User: An aspartate on a helix of the target, the divalent-cation tolerance protein CutA, faces the CDR-H3 loop of an antibody Fv.

Target: MPIESRRSTAWWRRRQSPVPERSVRIVFVSGPDAETLQSMGRVLVEEGLAACVNVFPGITSVYRWEGETRVEPECMAMIKTTEGCVQAVRLRVADLHPYDVPEFVAVKVAEGSPAYLRWVRESVTDGSGDGEA

Starting Fv: VH: DVQLQESGPSLVKPSQTLSLTCSVTGDSIENKMGSWIRKFPGNRLEYMGYVTFSDYKRYNPSLKSRISITRDTSKNQYYLDLNSVTTEDTATYYCANSKGRYWGQGTLVTVSA VL: DIVLTQSPATLSVTPGNSVSLSCRASQSVLKLLHWYQQKSHESPRLLIKFTSFLASGIPSRFSGSGSGTDFTLSINSVETEDFGMYFCQQLDYSPYTFGGGTKLEIK

Structure prediction before any mutation:
């Protein structure tokens, strides 16, 4: 009887990487002022939808709208969460954000400190029962 | 379009539990949050609390020992339970979405012997 | 709890004139304040989001301003359908409290 199949099945699978929905995401959301984004960030963290929200108080948005190039001062929120929470974050941002269609862009985290990425995953609610609020 | 409708008893006796249902049509509540608000005689509005799509709950501290807000996504409903009611709980009860854009029509609940 | 004080309690106005309604918060709520209209036998209707953003379908004669603790709803050239109750609501800290209301009535 091959010992290798028992060892690789039981041993390796107990130490598997997190499921894909727990992969870390960074979400960028622009807004009209820092205080609005800070209040939004507080709600996201309190509700277990984000581990952390960084607010950048000054950005300049440059874009085309109705045939004109526009230059607008804004602020930016950087939201650390998981793939499984991104849709929940988007829906909650829609509730908390003054714009009808706020900028919402999620990016995958290719690499990071293992301890930091683990902290992000542990800080959000995924509905599995190990993230109770 | 999204519609919310409150239902439940219009008369409740003191010391009983007031139980209301908010039925939502036109969209799934799976990815939404819901809140309960009541309006007392004399036009005073009170925010009672909310439940999110991840089952996070936040209640008005003045009600927190008596209130429960829950949901059932398979029925597309929110629920309000308010324990140990008194005549001071007589009000029109509303459910609403978190944006305040969609409100139910309201249901008057009278608490009297 | 954050207390919102609306003034005046009743405001009488002749149609065609402009009015301003005040909402004052007991502590800063940043710009996280909504305004609602409620007519008799109706549910509240959202007018202004986040201090100054006009809600969908609301006429441009409505506008909002302020920040921190002091907020104003302005109605330019009041029309007869504008009479009713007006409430502010803060959205900074739960419980998301409401003001006591201002009744806008015909003079």
């Amino acid at each position: 009887m091959p010992i290798e199949s028992r060892r690789s099945t039981a041993w390796w699978r107990r130490r598997q990487s997190p499921v894909p929905e727990r992969s870390v995401r960074i979400v960028f959301v622009s807004g009209p002022d820092a205080e609005t984004l800070q209040s939004m960030g507080r709600v996201l963290v309190e509700e277990g939808l984000a581990a952390c929200v960084n607010v950048f108080p000054g950005i300049t948005s440059v874009y085309r709208w109705e045939g004109e190039t526009r230059v607008e001062p804004e602020c930016m929120a950087m939201i650390k969460t998981t793939e499984g929470c991104v849709q929940a974050v988007r829906l909650r941002v829609a509730d908390l954000h003054p714009y009808d269609v706020p900028e919402f862009v999620a990016v995958k985290v290719a690499e990071g400190s293992p301890a930091y990425l683990r902290w992000v995953r542990e800080s959000v609610t995924d509905g599995s029962g190990d993230g109770e609020a | 379009d999204v519609q919310l409708q409150e239902s439940g008893p219009s008369l409740v006796k003191p010391s009983q539990t007031l139980s209301l249902t908010c039925s939502v049509t036109g969209d799934s509540i799976e990815n939404k949050m819901g809140s309960w608000i009541r309006k007392f005689p004399g036009n005073r509005l009170e925010y009672m609390g909310y439940v999110t799509f991840s089952d996070y709950k936040r209640y008005n501290p003045s009600l927190k020992s008596r209130i429960s807000i829950t949901r059932d996504t398979s029925k597309n409903q929110y629920y309000l339970d308010l324990n140990s009611v008194t005549t001071e709980d007589t009000a029109t009860y509303y459910c609403a979405n978190s944006k305040g854009r969609y409100w139910g029509q309201g249901t008057l609940v009278t608490v009297s012997a | 709890d954050i207390v919102l004080t609306q003034s005046p309690a009743t405001l009488s106005v002749t149609p065609g004139n402009s009015v301003s309604l005040s909402c004052r918060a007991s502590q800063s709520v940043l710009k996280l304040l909504h305004w609602y209209q409620q007519k008799s036998h109706e549910s509240p209707r959202l007018l202004i989001k986040f201090t100054s953003f006009l809600a969908s379908g609301i006429p441009s004669r409505f506008s909002g301003s302020g920040s921190g603790t002091d907020f104003t709803l302005s109605i330019n050239s009041v029309e007869t359908e504008d009479f009713g109750m007006y409430f502010c609501q803060q959205l900074d800290y739960s419980p998301y409290t409401f003001g006591g209301g201002t009744k806008l009535e015909i003079k």

How do they meet?

Expert: Every structure and effect on binding here comes from computation, not experiment. Numbering is sequential along each chain; binder residues carry VH or VL, and unmarked ones are CutA's.

That aspartate, Asp95, hydrogen-bonds to VH Ser98. VH also covers Ala88, Leu91 and Arg92 and reaches the acidic pair Glu46 and Glu47. VL meets the helix bearing Ser39 and Arg42, and the loop around Pro98.

User: The first round is VL K31R, at a lysine that grazes Asp33. What happens?

Expert: Predicted binding is about the same, so the start remains the running best. The arginine forms a salt bridge with Asp33, and VH Lys99 gains a hydrogen bond to the Ala94 backbone. The cost of desolvating the charges may cancel the benefit.

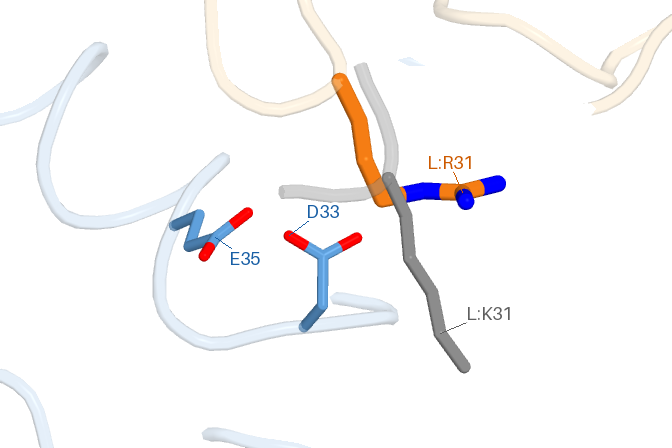
VL K31R near Asp33 and Glu35, with the old side chain gray, the new one orange and target residues blue. Here and below, any dashes link polar atoms that lie close in one sampled model; a bond that most other predictions lack is treated as absent in the text.

User: What about VH F53R+Y56F? VH Phe53 rests on Ala88, Leu91 and Arg92, and VH Tyr56 on Glu47.

Expert: The pair brings a large predicted loss and is dropped. No reliable complex emerges. A positive charge on a mostly nonpolar patch beside Arg92 is a plausible cause, though neither replacement is isolated.

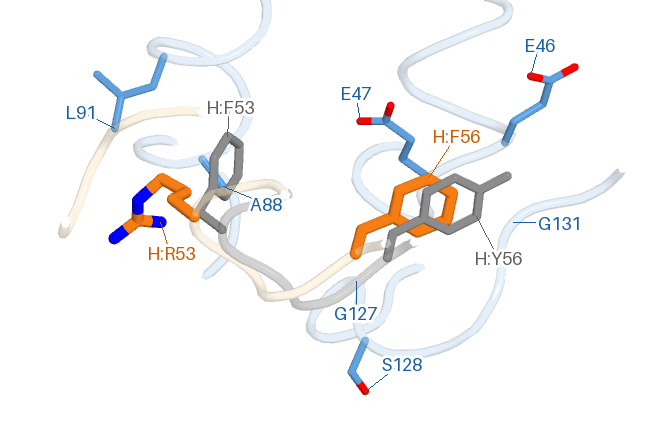
VH F53R+Y56F, with target residues including Glu47, Ala88 and Leu91.

User: And VH K32R + VL F50T? The lysine has no lasting target contact, while the phenylalanine lies against Leu96, His97 and Pro98.

Expert: This design underperforms in silico and is set aside. Its placement is too uncertain to read contacts from. Threonine probably cannot cover the surface the ring does, but the VH replacement may also contribute.

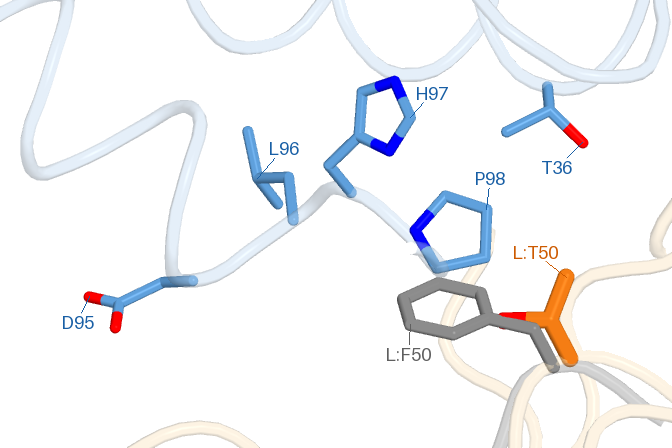
VL F50T, with target Leu96, His97 and Pro98.

User: In VH M33S + VL D92H, the methionine leans on Arg92. The aspartate hydrogen-bonds to Ser39 and holds Arg42 through a salt bridge and a backbone hydrogen bond. How does that go?

Expert: It is a predicted gain and becomes the running best. VH Ser33 hydrogen-bonds to Asp95, while VL His92 only brushes Ser39 and Arg42. Elsewhere, VL Phe50 picks up Thr36 and VL Phe53 picks up Pro32. Another partner for the Asp95 carboxylate may outweigh the lost salt bridge, although the credit belongs to the pair.

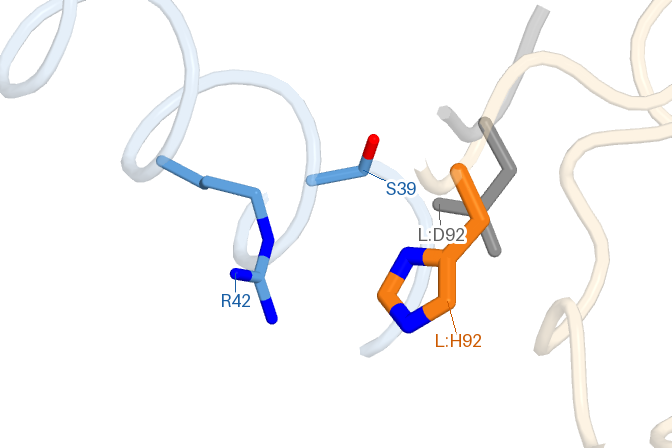
VL D92H, with target Ser39 and Arg42.

User: From there, what does VH S33N+R58G do? The serine bonds to Asp95, and the arginine pairs with Glu46 and lies against Glu132.

Expert: It is expected to be a weaker binder, so the running best stands. The asparagine keeps the Asp95 bond, but the glycine merely skims Gly131 to Ala133 in the target's tail, and VL Phe50 loses Thr36. The missing Glu46 salt bridge seems the likeliest cause.

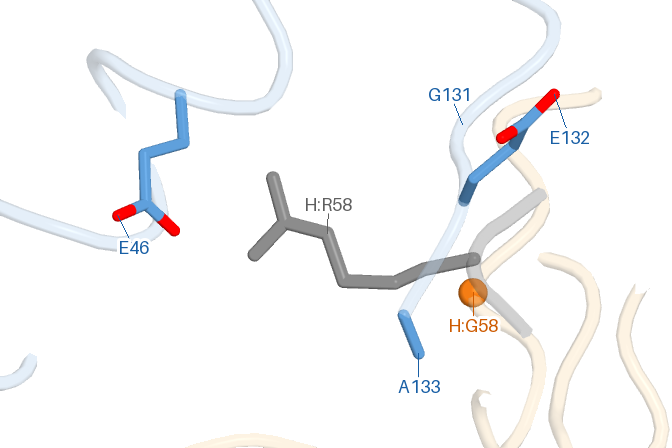
VH R58G, with target Glu46, Gly131, Glu132 and Ala133.

User: How about VH Y56V + VL L32Q? The tyrosine now touches Glu47, Ser128, Gly129 and Gly131, and the leucine touches Ser39.

Expert: The prediction hardly moves, and neither replacement is kept. Valine still reaches Glu47 and Gly129, glutamine still meets Ser39, and VL Phe50 loses Thr36. Both new side chains apparently preserve enough of the packing.

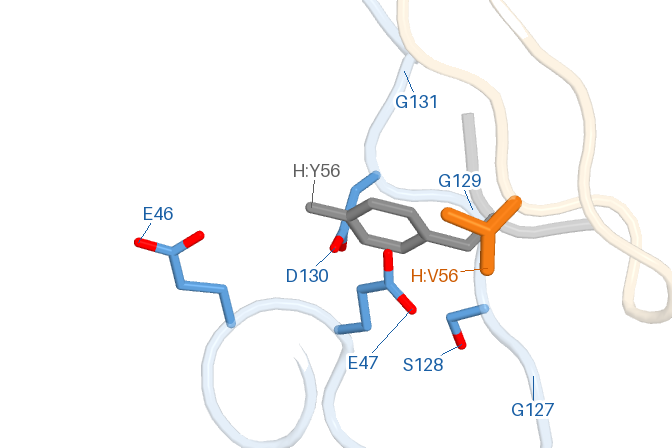
VH Y56V, with target Glu46, Glu47 and Gly127 to Gly131.

User: In VH T52Y+Y59I, the threonine lightly contacts Glu47, Arg92 and Gly127, and the tyrosine just reaches Ala133. What follows?

Expert: A large predicted loss follows, and the pair is discarded. With no dependable bound structure, the reason is a guess: a tyrosine may be too bulky for the threonine's place among three target segments.

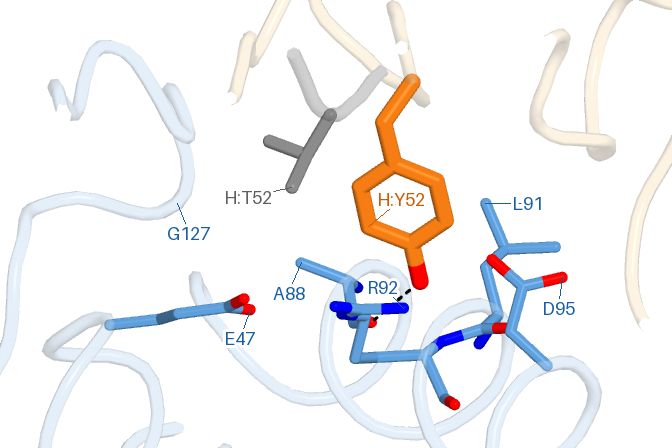
VH T52Y, with target residues including Glu47, Arg92 and Gly127.

User: What does VL L32M do alone, at the leucine resting on Ser39?

Expert: It outperforms the running best in silico and takes its place. Methionine keeps Ser39 and adds Thr36, which VL Phe50 gives up. A flexible, unbranched nonpolar chain may fit this helix better than branched leucine or polar glutamine.

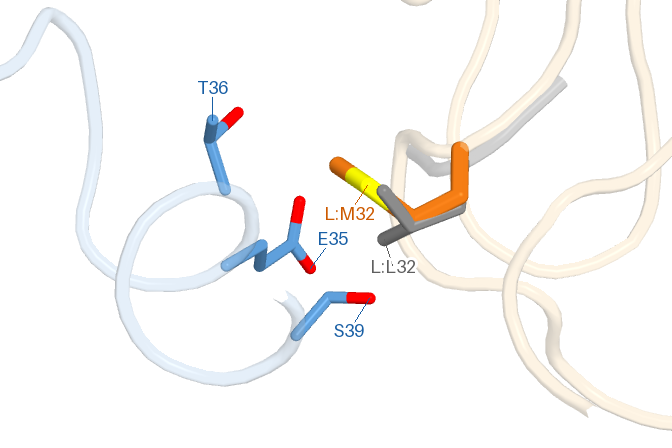
VL L32M, with target Glu35, Thr36 and Ser39.

User: Nearby is VL V29A+L30F. The valine makes no consistent target contact, and the leucine sits against Glu35. What is the result?

Expert: This is expected to be a stronger binder, and both replacements carry forward. The alanine still has no regular partner and the phenylalanine still meets Glu35, so the contacts do not explain the gain.

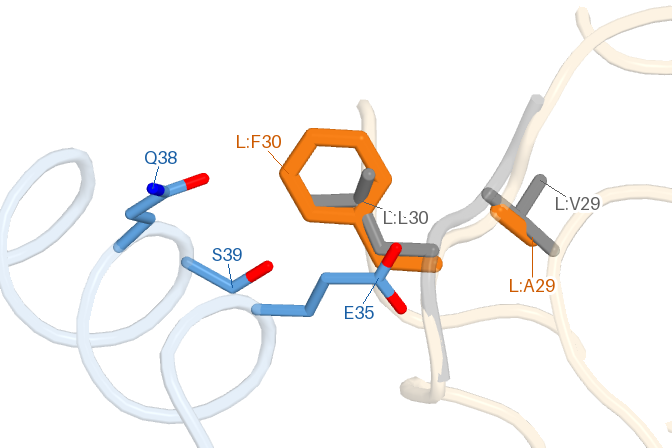
VL V29A+L30F, with target Glu35, Gln38 and Ser39.

User: What about VH Y56F+R58K? In the running best, the tyrosine touches Glu46, Glu47, Ser128, Asp130 and Gly131. The arginine pairs with Glu46 and hydrogen-bonds to the Glu132 backbone.

Expert: They come out roughly level in silico, so nothing is adopted. Phenylalanine retains Glu46 and Glu47, and lysine retains the salt bridge. Several tail contacts disappear, including hydrogen bonds from VH Ser54, VH Asp55 and VH Lys57, which suggests the acidic pair matters more than the tail. The result also points toward VH F53R as the trouble in the second round.

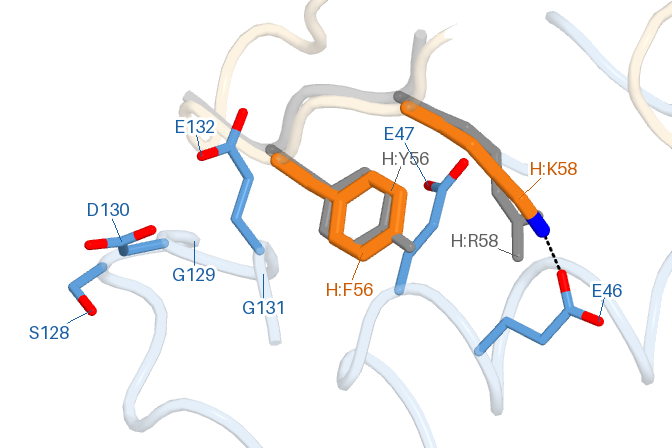
VH Y56F+R58K, with target Glu46, Glu47 and Ser128 to Glu132.

User: And VH Y50W + VL Y96W? The VH tyrosine hydrogen-bonds to Glu47, and the VL one grazes Val43.

Expert: The design underperforms badly in silico and is rejected, with no trustworthy placement on CutA. Tryptophan lacks the hydroxyl and needs more room, so a lost bond or crowding at either position could be responsible.

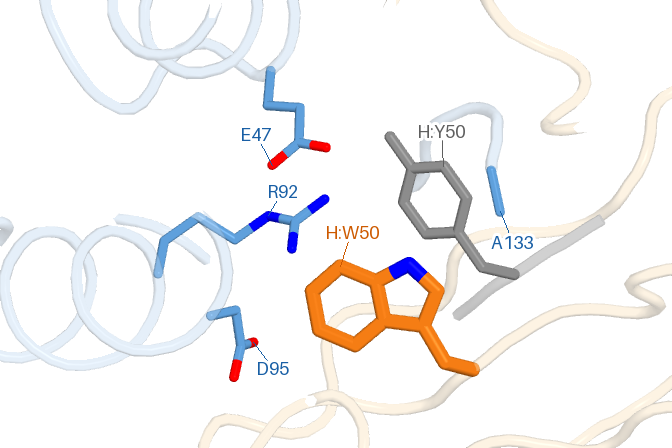
VH Y50W, with target Glu47, Arg92, Asp95 and Ala133.

User: VH Y56T+R58K returns to the tyrosine spanning the acidic pair and tail, and the arginine holding Glu46 and Glu132. How does it fare?

Expert: The predicted loss is large, and the running best stays. Threonine bonds to the Gly129 backbone and touches Gly131 but leaves the acidic pair, while lysine no longer bridges to Glu46. Backbone bonds from VH Asp55 and VH Lys57 to the tail vanish, although VH Tyr50 gains a hydrogen bond to Arg92 and VH Lys99 one to Ala94.

Only VH position 56 separates this from the level phenylalanine version. Since similarly sized valine is tolerated in an earlier background, threonine's polarity may matter more than its size.

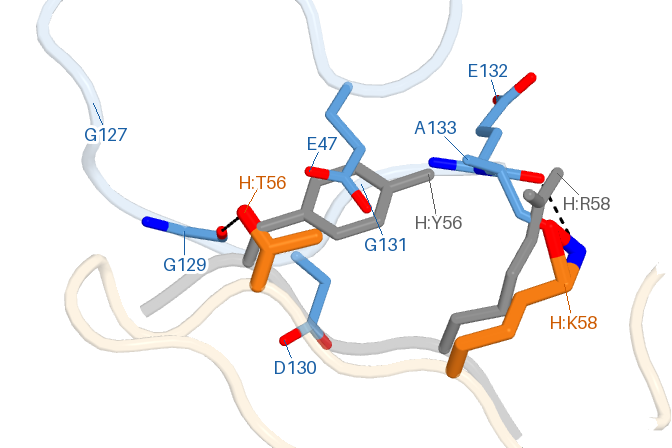
VH Y56T+R58K, with target residues including Glu47, Gly129, Gly131 and Glu132.

User: What of VH S98H + VL K31Y? The serine bonds to Asp95, and the lysine brushes Asp33, Glu35 and Thr36.

Expert: This is expected to be a much weaker binder and is not kept. No convincing complex is modelled. Histidine may not fit where serine meets Asp95, but the new tyrosine could share the blame.

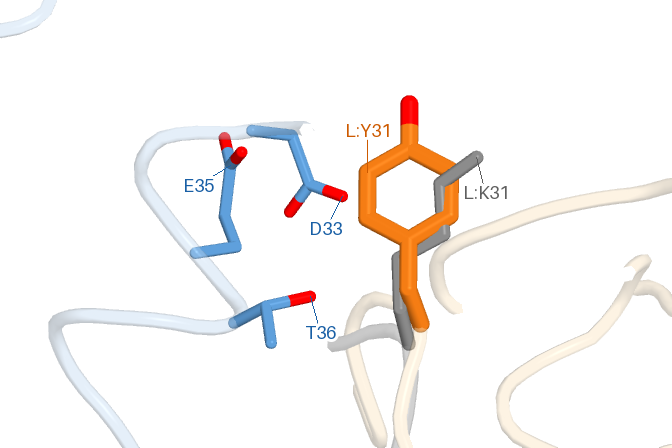
VL K31Y, with target Asp33, Glu35 and Thr36.

User: And VH F53I + VL K49N? The phenylalanine covers Ala88, Leu91 and Arg92, and the lysine forms a salt bridge with Asp100.

Expert: There is no clear predicted change, so the running best holds. Isoleucine keeps Ala88 and Leu91, while asparagine loses the bridge and only skims Pro98. VH Ser33 gains a hydrogen bond to Arg92, and VH Lys99 bonds to the Ala94 and His97 backbones. VH Asn31 loses Leu91, and VH Ser54 and VH Asp55 lose their tail bonds. These shifts may balance, and isoleucine seems to suit the nonpolar patch.

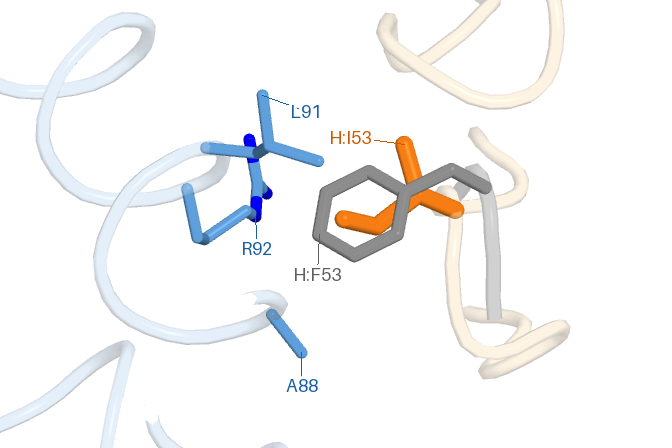
VH F53I, with target Ala88, Leu91 and Arg92.

User: Which design is best overall?

Expert: It carries VH M33S with VL V29A+L30F+L32M+D92H, a large predicted gain over the start, with moderate confidence in the modelled interface.

Its sequence: VH: DVQLQESGPSLVKPSQTLSLTCSVTGDSIENKSGSWIRKFPGNRLEYMGYVTFSDYKRYNPSLKSRISITRDTSKNQYYLDLNSVTTEDTATYYCANSKGRYWGQGTLVTVSA VL: DIVLTQSPATLSVTPGNSVSLSCRASQSAFKMLHWYQQKSHESPRLLIKFTSFLASGIPSRFSGSGSGTDFTLSINSVETEDFGMYFCQQLHYSPYTFGGGTKLEIK

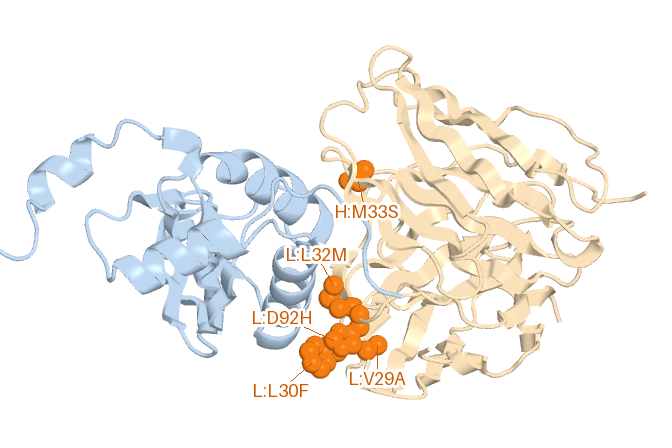
The final complex, with the target pale blue, the binder pale orange and side chains that differ from the start as orange spheres.

User: What does this target want from a binder?

Expert: Most replacements come in pairs, so the preferences are largely inferred. The predictions favor small hydrogen-bond donors at VH 33 and 98, facing Asp95. For Glu46 and Glu47, they favor tyrosine at VH 50, an aromatic or nonpolar residue at VH 56 and a positive charge at VH 58. Ala88 and Leu91 suit a hydrophobic side chain at VH 53.

On VL, they favor methionine at 32 beside Ser39 and a ring at 50 against Leu96 to Pro98. Salt bridges to Asp33, Arg42 and Asp100 appear optional.

They disfavor designs with charge at VH 53, threonine at VH 56 alongside lysine at VH 58, glycine at VH 58, or extra bulk at VH 50, 52 or 98.